# Fitting a nanobody to a HIRAN domain-containing protein

A surface that mixes greasy side chains with polar backbone poses a double problem. A binder must cover the nonpolar groups closely while giving any polar group it buries a partner to replace water. The target here, a HIRAN domain-containing protein from Pelagibacterium luteolum, offers such a site across its helices and strands. The binder is a nanobody, numbered sequentially along the chain rather than by an antibody scheme.

Target sequence: MAFAAGGAAPAFASTVRSARSWEMATYVCNTDNCALPPVAGANLTLSPDPSRAYDTQSVLLEHNGQKLGYLPRHIGHLVSGMLSLGIPIEAQVRRVRTAPRLKIDIALKASA

Starting nanobody: QVQLQESGGGLVQAGGSLRLSCAASGSIFSRSVMGWYRQAPGKQRELVAVIQGTISNYADSVKGRFTISRDNAKNTVYLQMDSLRPEDTAVYYCNAFTLGPPYKNYWGQGTQVTVSS

All structures and binding outcomes here come from a computational model, and none is measured. Each mutant is made from the running best, initially the starting nanobody, and compared with it. Changes are always in the binder, whose three variable loops are CDR1, CDR2 and CDR3.

## Valine 50 to proline, tyrosine 58 to arginine, leucine 99 to tyrosine

In CDR2, Val50 rests against target Leu85 and Tyr58 grazes it, while Leu99 in CDR3 meets target Trp22. From what the model says, these changes likely diminish binding greatly. No reliable complex emerges. Proline removes a backbone hydrogen-bond donor and may disturb the strand, but any of the three could be responsible.

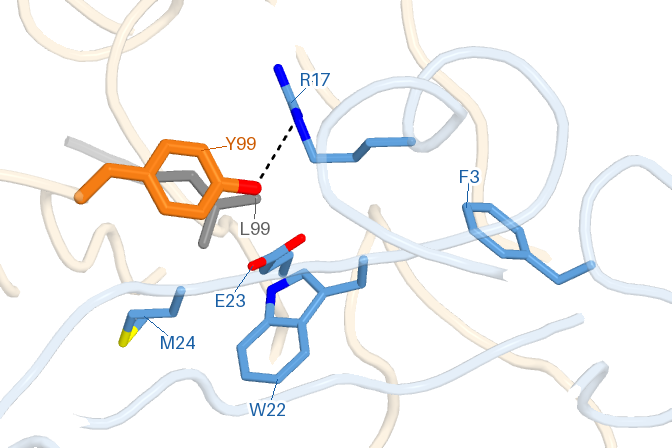
Leucine 99 to tyrosine near target Trp22, Glu23 and Met24, with the old side chain gray, the new one orange and target residues blue. Throughout, dashed lines are the polar contacts of just the one model drawn; the text follows the consensus of the predictions, so the two can differ.

## Valine 33 to isoleucine, asparagine 57 to phenylalanine, phenylalanine 97 to valine

Val33 in CDR1 brushes target Trp22 and Met82, Asn57 in CDR2 lies against target Leu85 and Ile87, and Phe97 in CDR3 covers target Met24, His74, Ile75 and Leu78. Applied to this binder, the changes are predicted to be detrimental. The nanobody shifts: Ile33 meets target Trp22 and Leu78, and Phe57 spreads from target Trp22 to Ala112. Val97, however, only skims the helix, and framework Gln44 loses its hydrogen bond to target Thr56. The new contacts apparently fail to repay these losses.

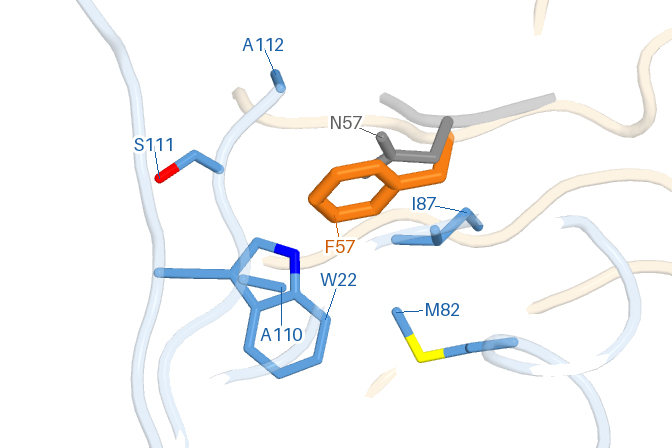
Asparagine 57 to phenylalanine among target Trp22, Met82, Ile87 and Ala112, with the old binder laid onto the new pose.

## Phenylalanine 97 to leucine, tyrosine 103 to methionine

Phe97 spans target Met24 and the helix bearing His74. Tyr103, also in CDR3, touches target Met24 and Ala25 and hydrogen-bonds to the latter's backbone. Consider this pair, which the model expects to worsen binding severely. It finds no convincing placement. Both replacements are greasy, so hydrophobicity alone seems insufficient, though their effects cannot be separated.

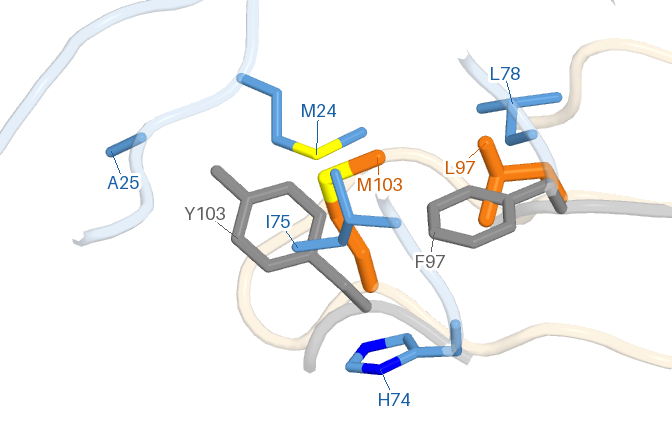
Phenylalanine 97 to leucine and tyrosine 103 to methionine, overlaid on the earlier pose beside target Met24, Ala25, His74 and Leu78.

## Asparagine 57 to tryptophan, tyrosine 103 to tryptophan

Asn57 borders target Leu85 and Ile87, and Tyr103 bonds to the backbone of target Ala25. The sequence containing both tryptophans is predicted to bind far more loosely. Its docking is uncertain, perhaps because one or both indole rings need more room than is available.

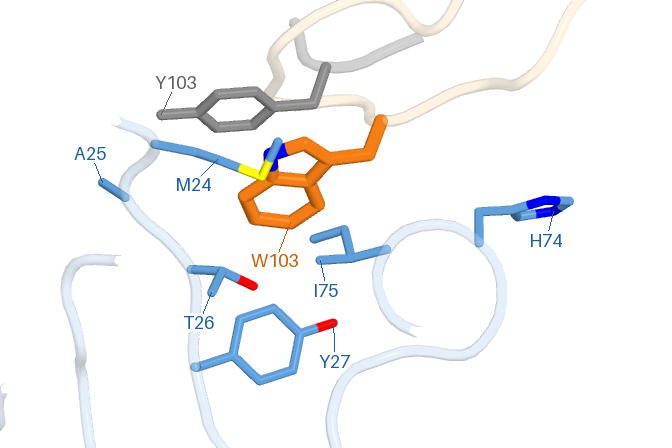
Tyrosine 103 to tryptophan near target Met24, Ala25, Thr26 and His74.

## Glutamine 52 to phenylalanine, isoleucine 55 to leucine

In CDR2, Gln52 contacts target Trp22 and Ala112, and Ile55 contacts target Ala19 and Ala112. The prediction reads as a probable large loss in affinity, with no dependable binding geometry. Exchanging a flexible amide for a rigid ring is the more drastic change, but leucine may contribute.

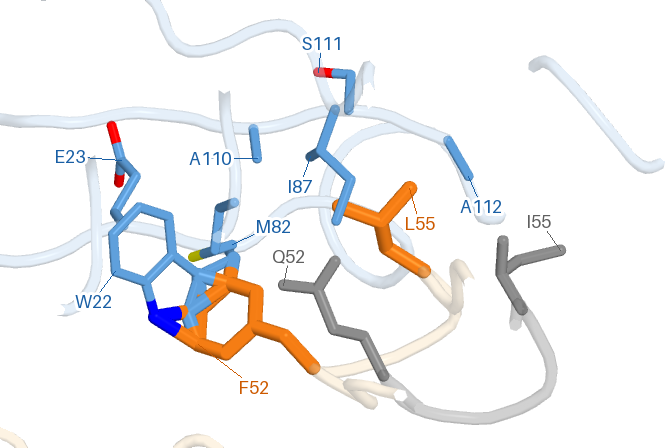
Glutamine 52 to phenylalanine and isoleucine 55 to leucine near target Trp22, Ile87 and Ala112.

## Asparagine 57 to tyrosine

Asn57 places a small polar group beside target Leu85 and Ile87. The tyrosine mutant shows much poorer predicted binding and no settled orientation. This change stands alone, so the cost belongs to position 57. An aromatic ring probably fits badly in the original arrangement, consistent with the shift in the Phe57 mutant and the loss in the Trp57 mutant.

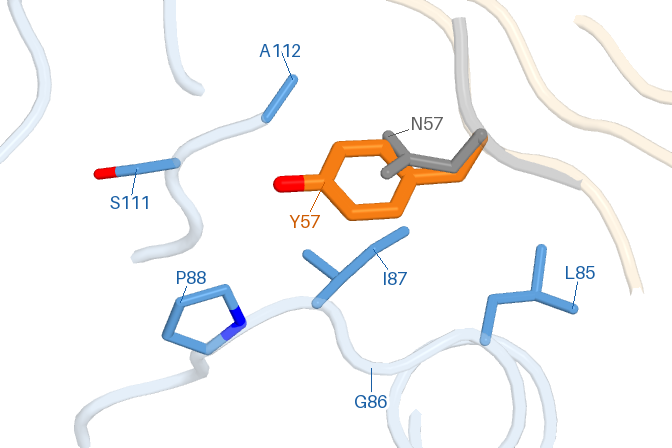
Asparagine 57 to tyrosine, overlaid on the earlier pose near target Leu85, Gly86 and Ile87.

## Serine 32 to alanine, valine 33 to isoleucine

In CDR1, Ser32 has no lasting contact with the target, and Val33 just reaches target Trp22 and Met82. From what the model says, these changes likely enhance binding, and the mutant becomes the running best. Ile33 sits firmly against both residues, while Ala32 remains uninvolved and Ile55 loses target Ala19. The extra carbon plausibly fills a gap, although an indirect effect of alanine is possible.

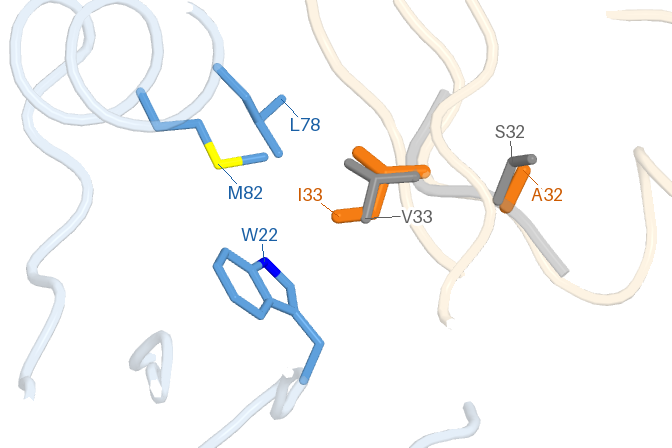
Serine 32 to alanine and valine 33 to isoleucine beside target Trp22, Leu78 and Met82.

## Glutamine 52 to lysine, proline 101 to serine

Gln52 lies against target Trp22, whereas Pro101 in CDR3 makes no consistent contact. Applied to this binder, the pair is predicted to be highly detrimental. The model cannot place the nanobody reliably. Lysine may bring an unpaired charge into the interface, or losing proline may loosen the loop.

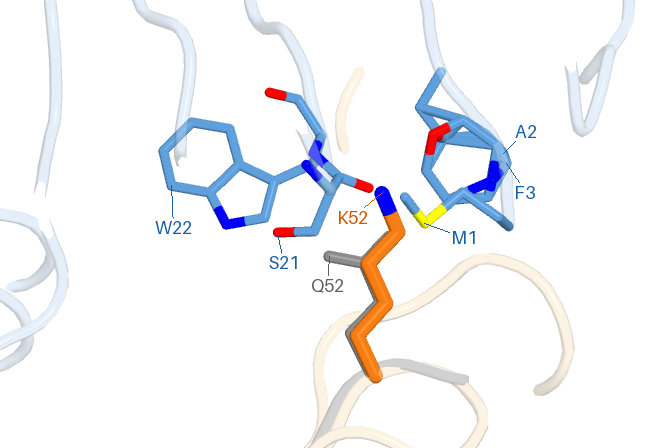
Glutamine 52 to lysine, overlaid on the earlier pose near target Ser21 and Trp22.

## Alanine 59 to leucine, phenylalanine 97 to aspartate, tyrosine 103 to phenylalanine

Ala59 in CDR2 grazes target Leu85, Phe97 covers the patch around target Leu78, and Tyr103 bonds to target Ala25. Consider this combination, which is expected to worsen binding sharply and yields no credible complex. Burying aspartate among nonpolar groups is costly and is a likely cause, but Phe103 also lacks tyrosine's hydroxyl, and Leu59 adds bulk.

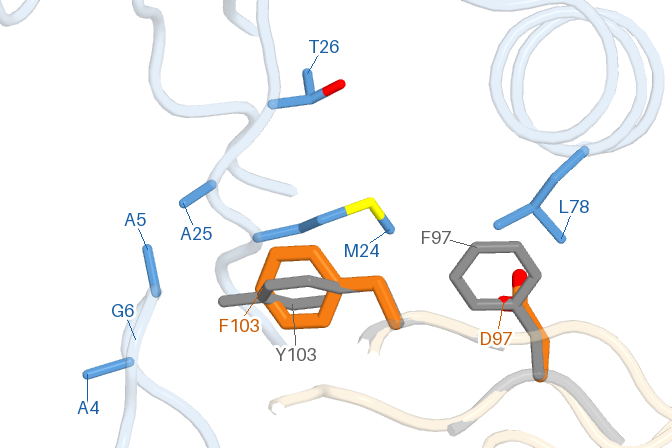
Phenylalanine 97 to aspartate and tyrosine 103 to phenylalanine, overlaid on the earlier pose near target Met24, Ala25 and Leu78.

## Alanine 59 to isoleucine

Ala59 makes only glancing contact with target Leu85. The sequence containing isoleucine is predicted to bind more loosely. Ile59 does press against target Leu85, but Ile55 loses target Ala112. Bulk in one place may lift the loop elsewhere, so an added hydrophobic contact need not be a net gain.

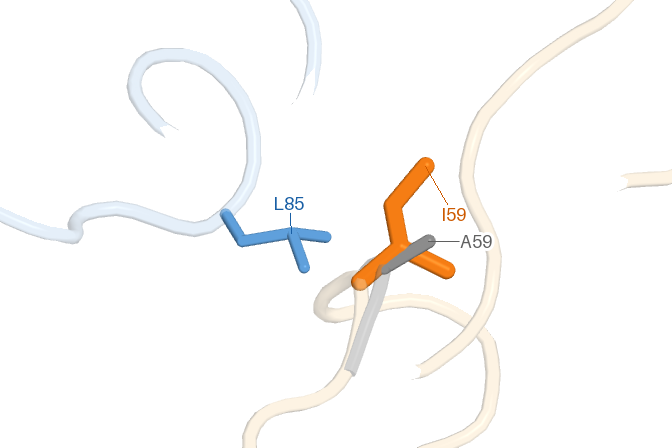
Alanine 59 to isoleucine beside target Leu85.

## Tyrosine 103 to asparagine

Tyr103 touches target Met24 and hydrogen-bonds to the backbone of target Ala25. The prediction reads as a probable gain in affinity, making this the running best. Asn103 keeps both interactions, adds contact with target Ile75, and bonds through its own backbone to target His74. The compact amide probably lets the loop settle closer while still satisfying the target's strand.

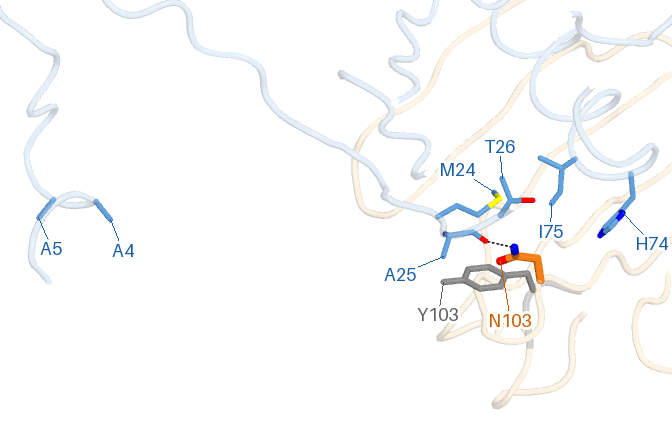
Tyrosine 103 to asparagine among target Met24, Ala25, Thr26, His74 and Ile75.

## Isoleucine 55 to valine, phenylalanine 97 to tyrosine

Ile55 touches target Ala112, and Phe97 lies over target Met24, His74, Ile75 and Leu78. This mutant shows far poorer predicted binding, without a trustworthy docked structure. The added hydroxyl may be crowded or lack a partner in the greasy patch, though valine's share is unknown.

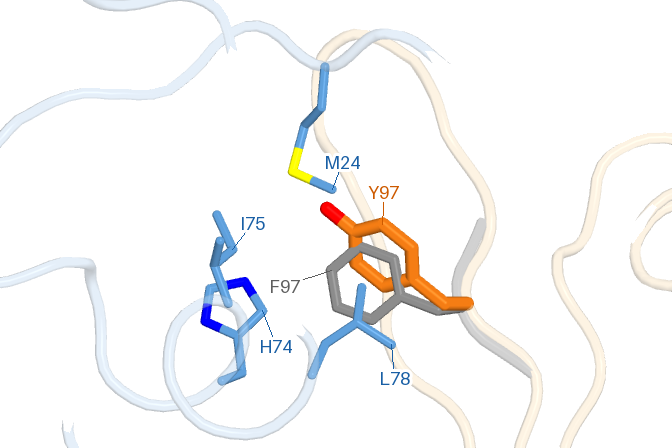
Phenylalanine 97 to tyrosine, overlaid on the earlier pose beside target Met24, His74, Ile75 and Leu78.

## Isoleucine 55 to glutamate

Ile55 meets Ala112 at the end of the target chain. From what the model says, glutamate likely has little effect on binding, and the running best stays. Glu55 keeps the contact, and Val50 meets target Leu85. Position 55 may be exposed enough for a charge to remain in water.

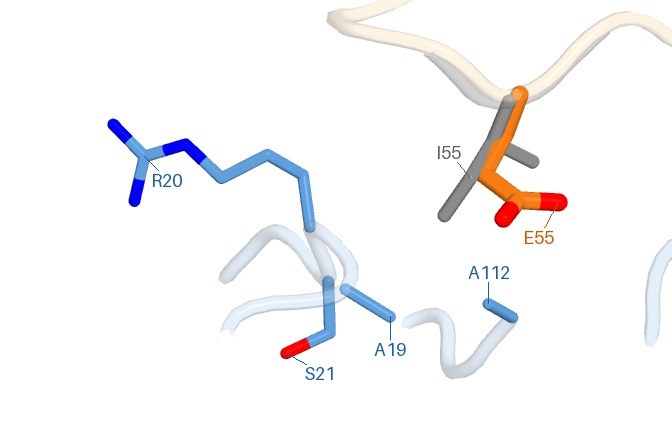
Isoleucine 55 to glutamate near target Arg20, Ser21 and Ala112.

## Leucine 99 to isoleucine

Leu99 rests on target Trp22 and Met24. Applied to this binder, isoleucine is predicted to be about neutral and is not carried forward. It touches the same residues, and Val50 again meets target Leu85. Either branching pattern seems to supply adequate nonpolar surface.

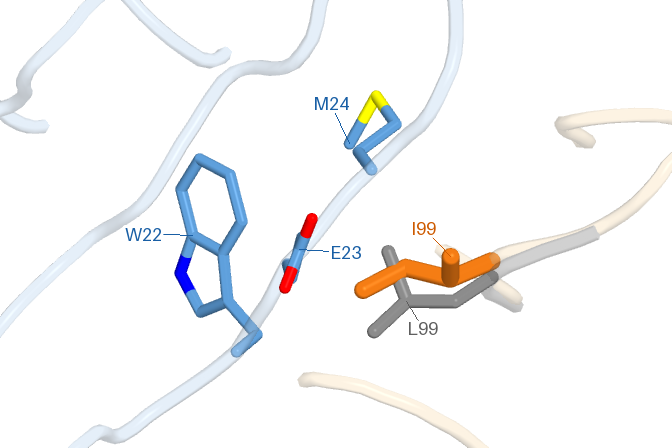
Leucine 99 to isoleucine beside target Trp22, Glu23 and Met24.

## Glutamine 52 to histidine, leucine 99 to alanine

Gln52 lies against target Trp22 and here hydrogen-bonds to the backbone of target Ser21. Leu99 covers target Trp22 and Met24. Consider this pair, which the model expects to worsen binding greatly, leaving the complex ill defined. Histidine may miss the hydrogen bond and alanine may be too short, and either could undermine the hold on the tryptophan.

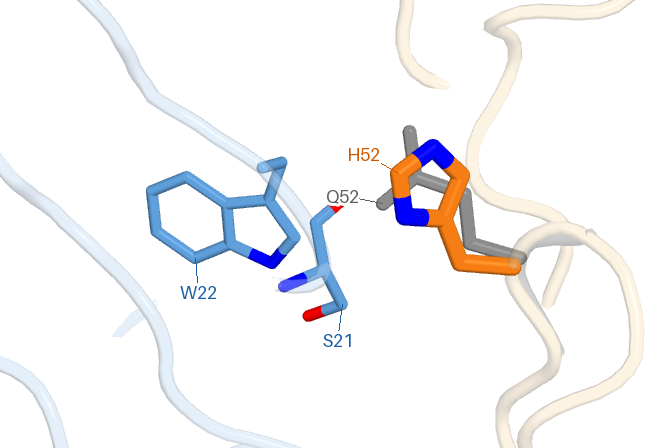
Glutamine 52 to histidine, overlaid on the earlier pose near target Ser21 and Trp22.

## Phenylalanine 97 to serine

Phe97 bridges target Met24 and helical His74, Ile75 and Leu78. The sequence containing serine is predicted to bind much more loosely and has no well-defined orientation. This lone change establishes the position's importance in the model. A small polar side chain presumably leaves the hydrophobic patch unfilled.

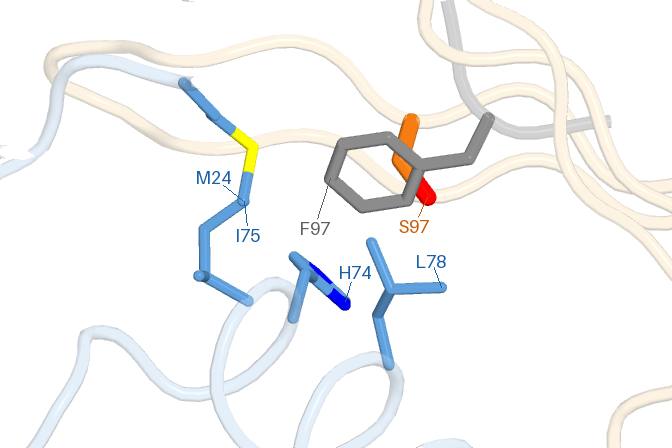
Phenylalanine 97 to serine facing target Met24, His74, Ile75 and Leu78.

## Isoleucine 33 to valine, phenylalanine 97 to isoleucine, glycine 100 to arginine

Ile33 contacts target Trp22 and Met82, Phe97 fills the patch beside target Met24, and Gly100 in CDR3 has no persistent partner. The prediction reads as a probable gain in affinity, and this mutant becomes the running best.

Val33 keeps target Trp22, Ile97 keeps target Met24, His74 and Leu78, and Arg100 brushes target Ala25. Leu99 gains a backbone-to-backbone hydrogen bond with target Ala25, and Ile55 reaches target Ser21 and Trp22. Meanwhile Asn103 leaves target Met24, and framework Arg45 loses a backbone hydrogen bond to target Gln57. CDR3 may seat better along the strand, but no single change can take the credit.

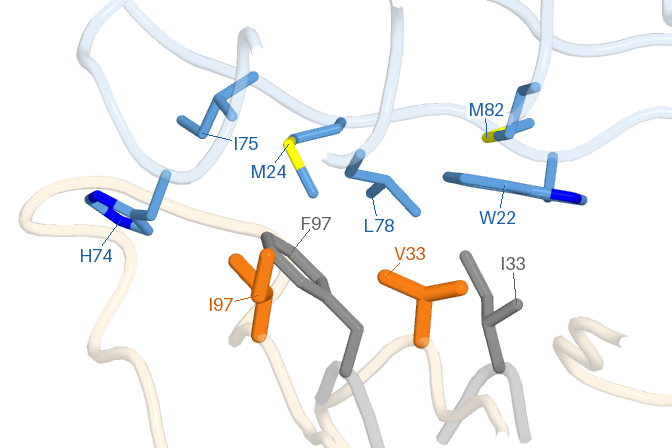
Isoleucine 33 to valine and phenylalanine 97 to isoleucine near target Trp22, Met24, His74, Leu78 and Met82.

## Valine 33 to leucine, isoleucine 55 to proline

Val33 touches target Trp22, and Ile55 now lies along target Arg20, Ser21, Trp22 and Ala112. This mutant shows poorer predicted binding. Leu33 retains its contact, but Pro55 disengages and Leu99 loses target Trp22. Proline may reshape CDR2, or the longer Leu33 may displace Leu99.

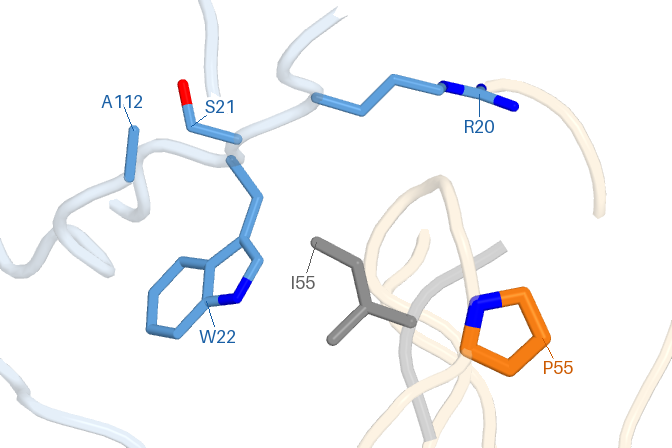
Isoleucine 55 to proline near target Arg20, Ser21, Trp22 and Ala112.

## Tyrosine 58 to phenylalanine, isoleucine 97 to glycine, asparagine 103 to aspartate

Tyr58 skims target Leu85, and Ile97 contacts target Met24, His74 and Leu78. Asn103 touches target Ile75 and hydrogen-bonds with target Ala25, Thr26 and His74. From what the model says, these changes likely diminish binding greatly. The nanobody docks differently: the Phe58 backbone bonds to target Gln57, Gly97 hardly reaches target His74, and Asp103 meets target Tyr27. Glycine removes the hydrophobic side chain and aspartate lacks the amide's donor group, so both anchors may be compromised.

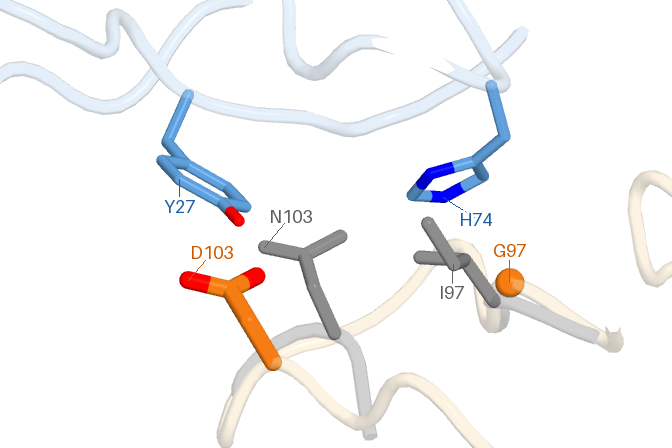
Isoleucine 97 to glycine and asparagine 103 to aspartate near target Tyr27 and His74, with the old binder laid onto the new pose.

## The final design

The overall best carries serine 32 to alanine, phenylalanine 97 to isoleucine, glycine 100 to arginine and tyrosine 103 to asparagine, with position 33 back at valine. It is predicted to bind far better than the starting nanobody, and the model is confident of its interface.

Final nanobody: QVQLQESGGGLVQAGGSLRLSCAASGSIFSRAVMGWYRQAPGKQRELVAVIQGTISNYADSVKGRFTISRDNAKNTVYLQMDSLRPEDTAVYYCNAITLRPPNKNYWGQGTQVTVSS

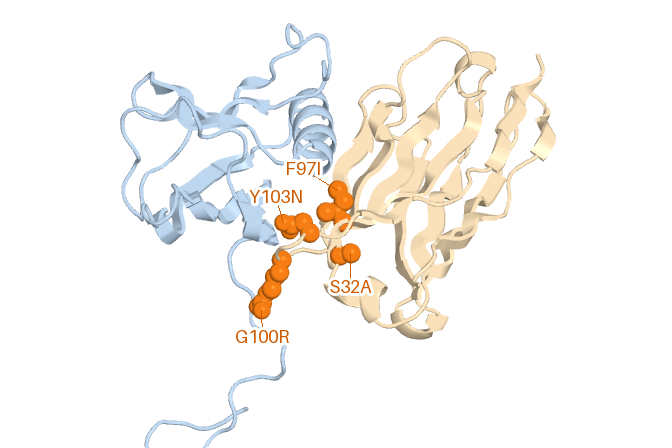
The whole final complex, with the target pale blue, the binder pale orange and side chains that differ from the start as orange spheres.

## What this target wants

The predictions favor a hydrocarbon side chain at binder position 97, against target Met24, His74 and Leu78. Phenylalanine and isoleucine both serve, whereas serine alone is very costly, and mutants with other replacements, even leucine, also fare badly. At 103 they favor asparagine, a compact, neutral residue that hydrogen-bonds where the target's strand meets its helix. At 99, leucine, or isoleucine in the one setting tried, covers target Trp22 and Met24, and in the final design the backbone there pairs with target Ala25.

Binder Val33, Gln52 and Ile55 also surround target Trp22. Position 33 accepts valine or isoleucine, and 55 tolerates glutamate. Gln52 is best retained, although its replacements are never tested alone. Framework Leu47 covers target Gly81, Met82 and Leu85, and Gln44 bonds to target Thr56, but neither is varied.

The predictions disfavor aromatic rings at 57, added bulk at 59, and small or polar side chains at 97, with weaker evidence against proline in CDR2. Overall they favor closely fitted nonpolar contacts and satisfied backbone hydrogen bonds over larger side chains.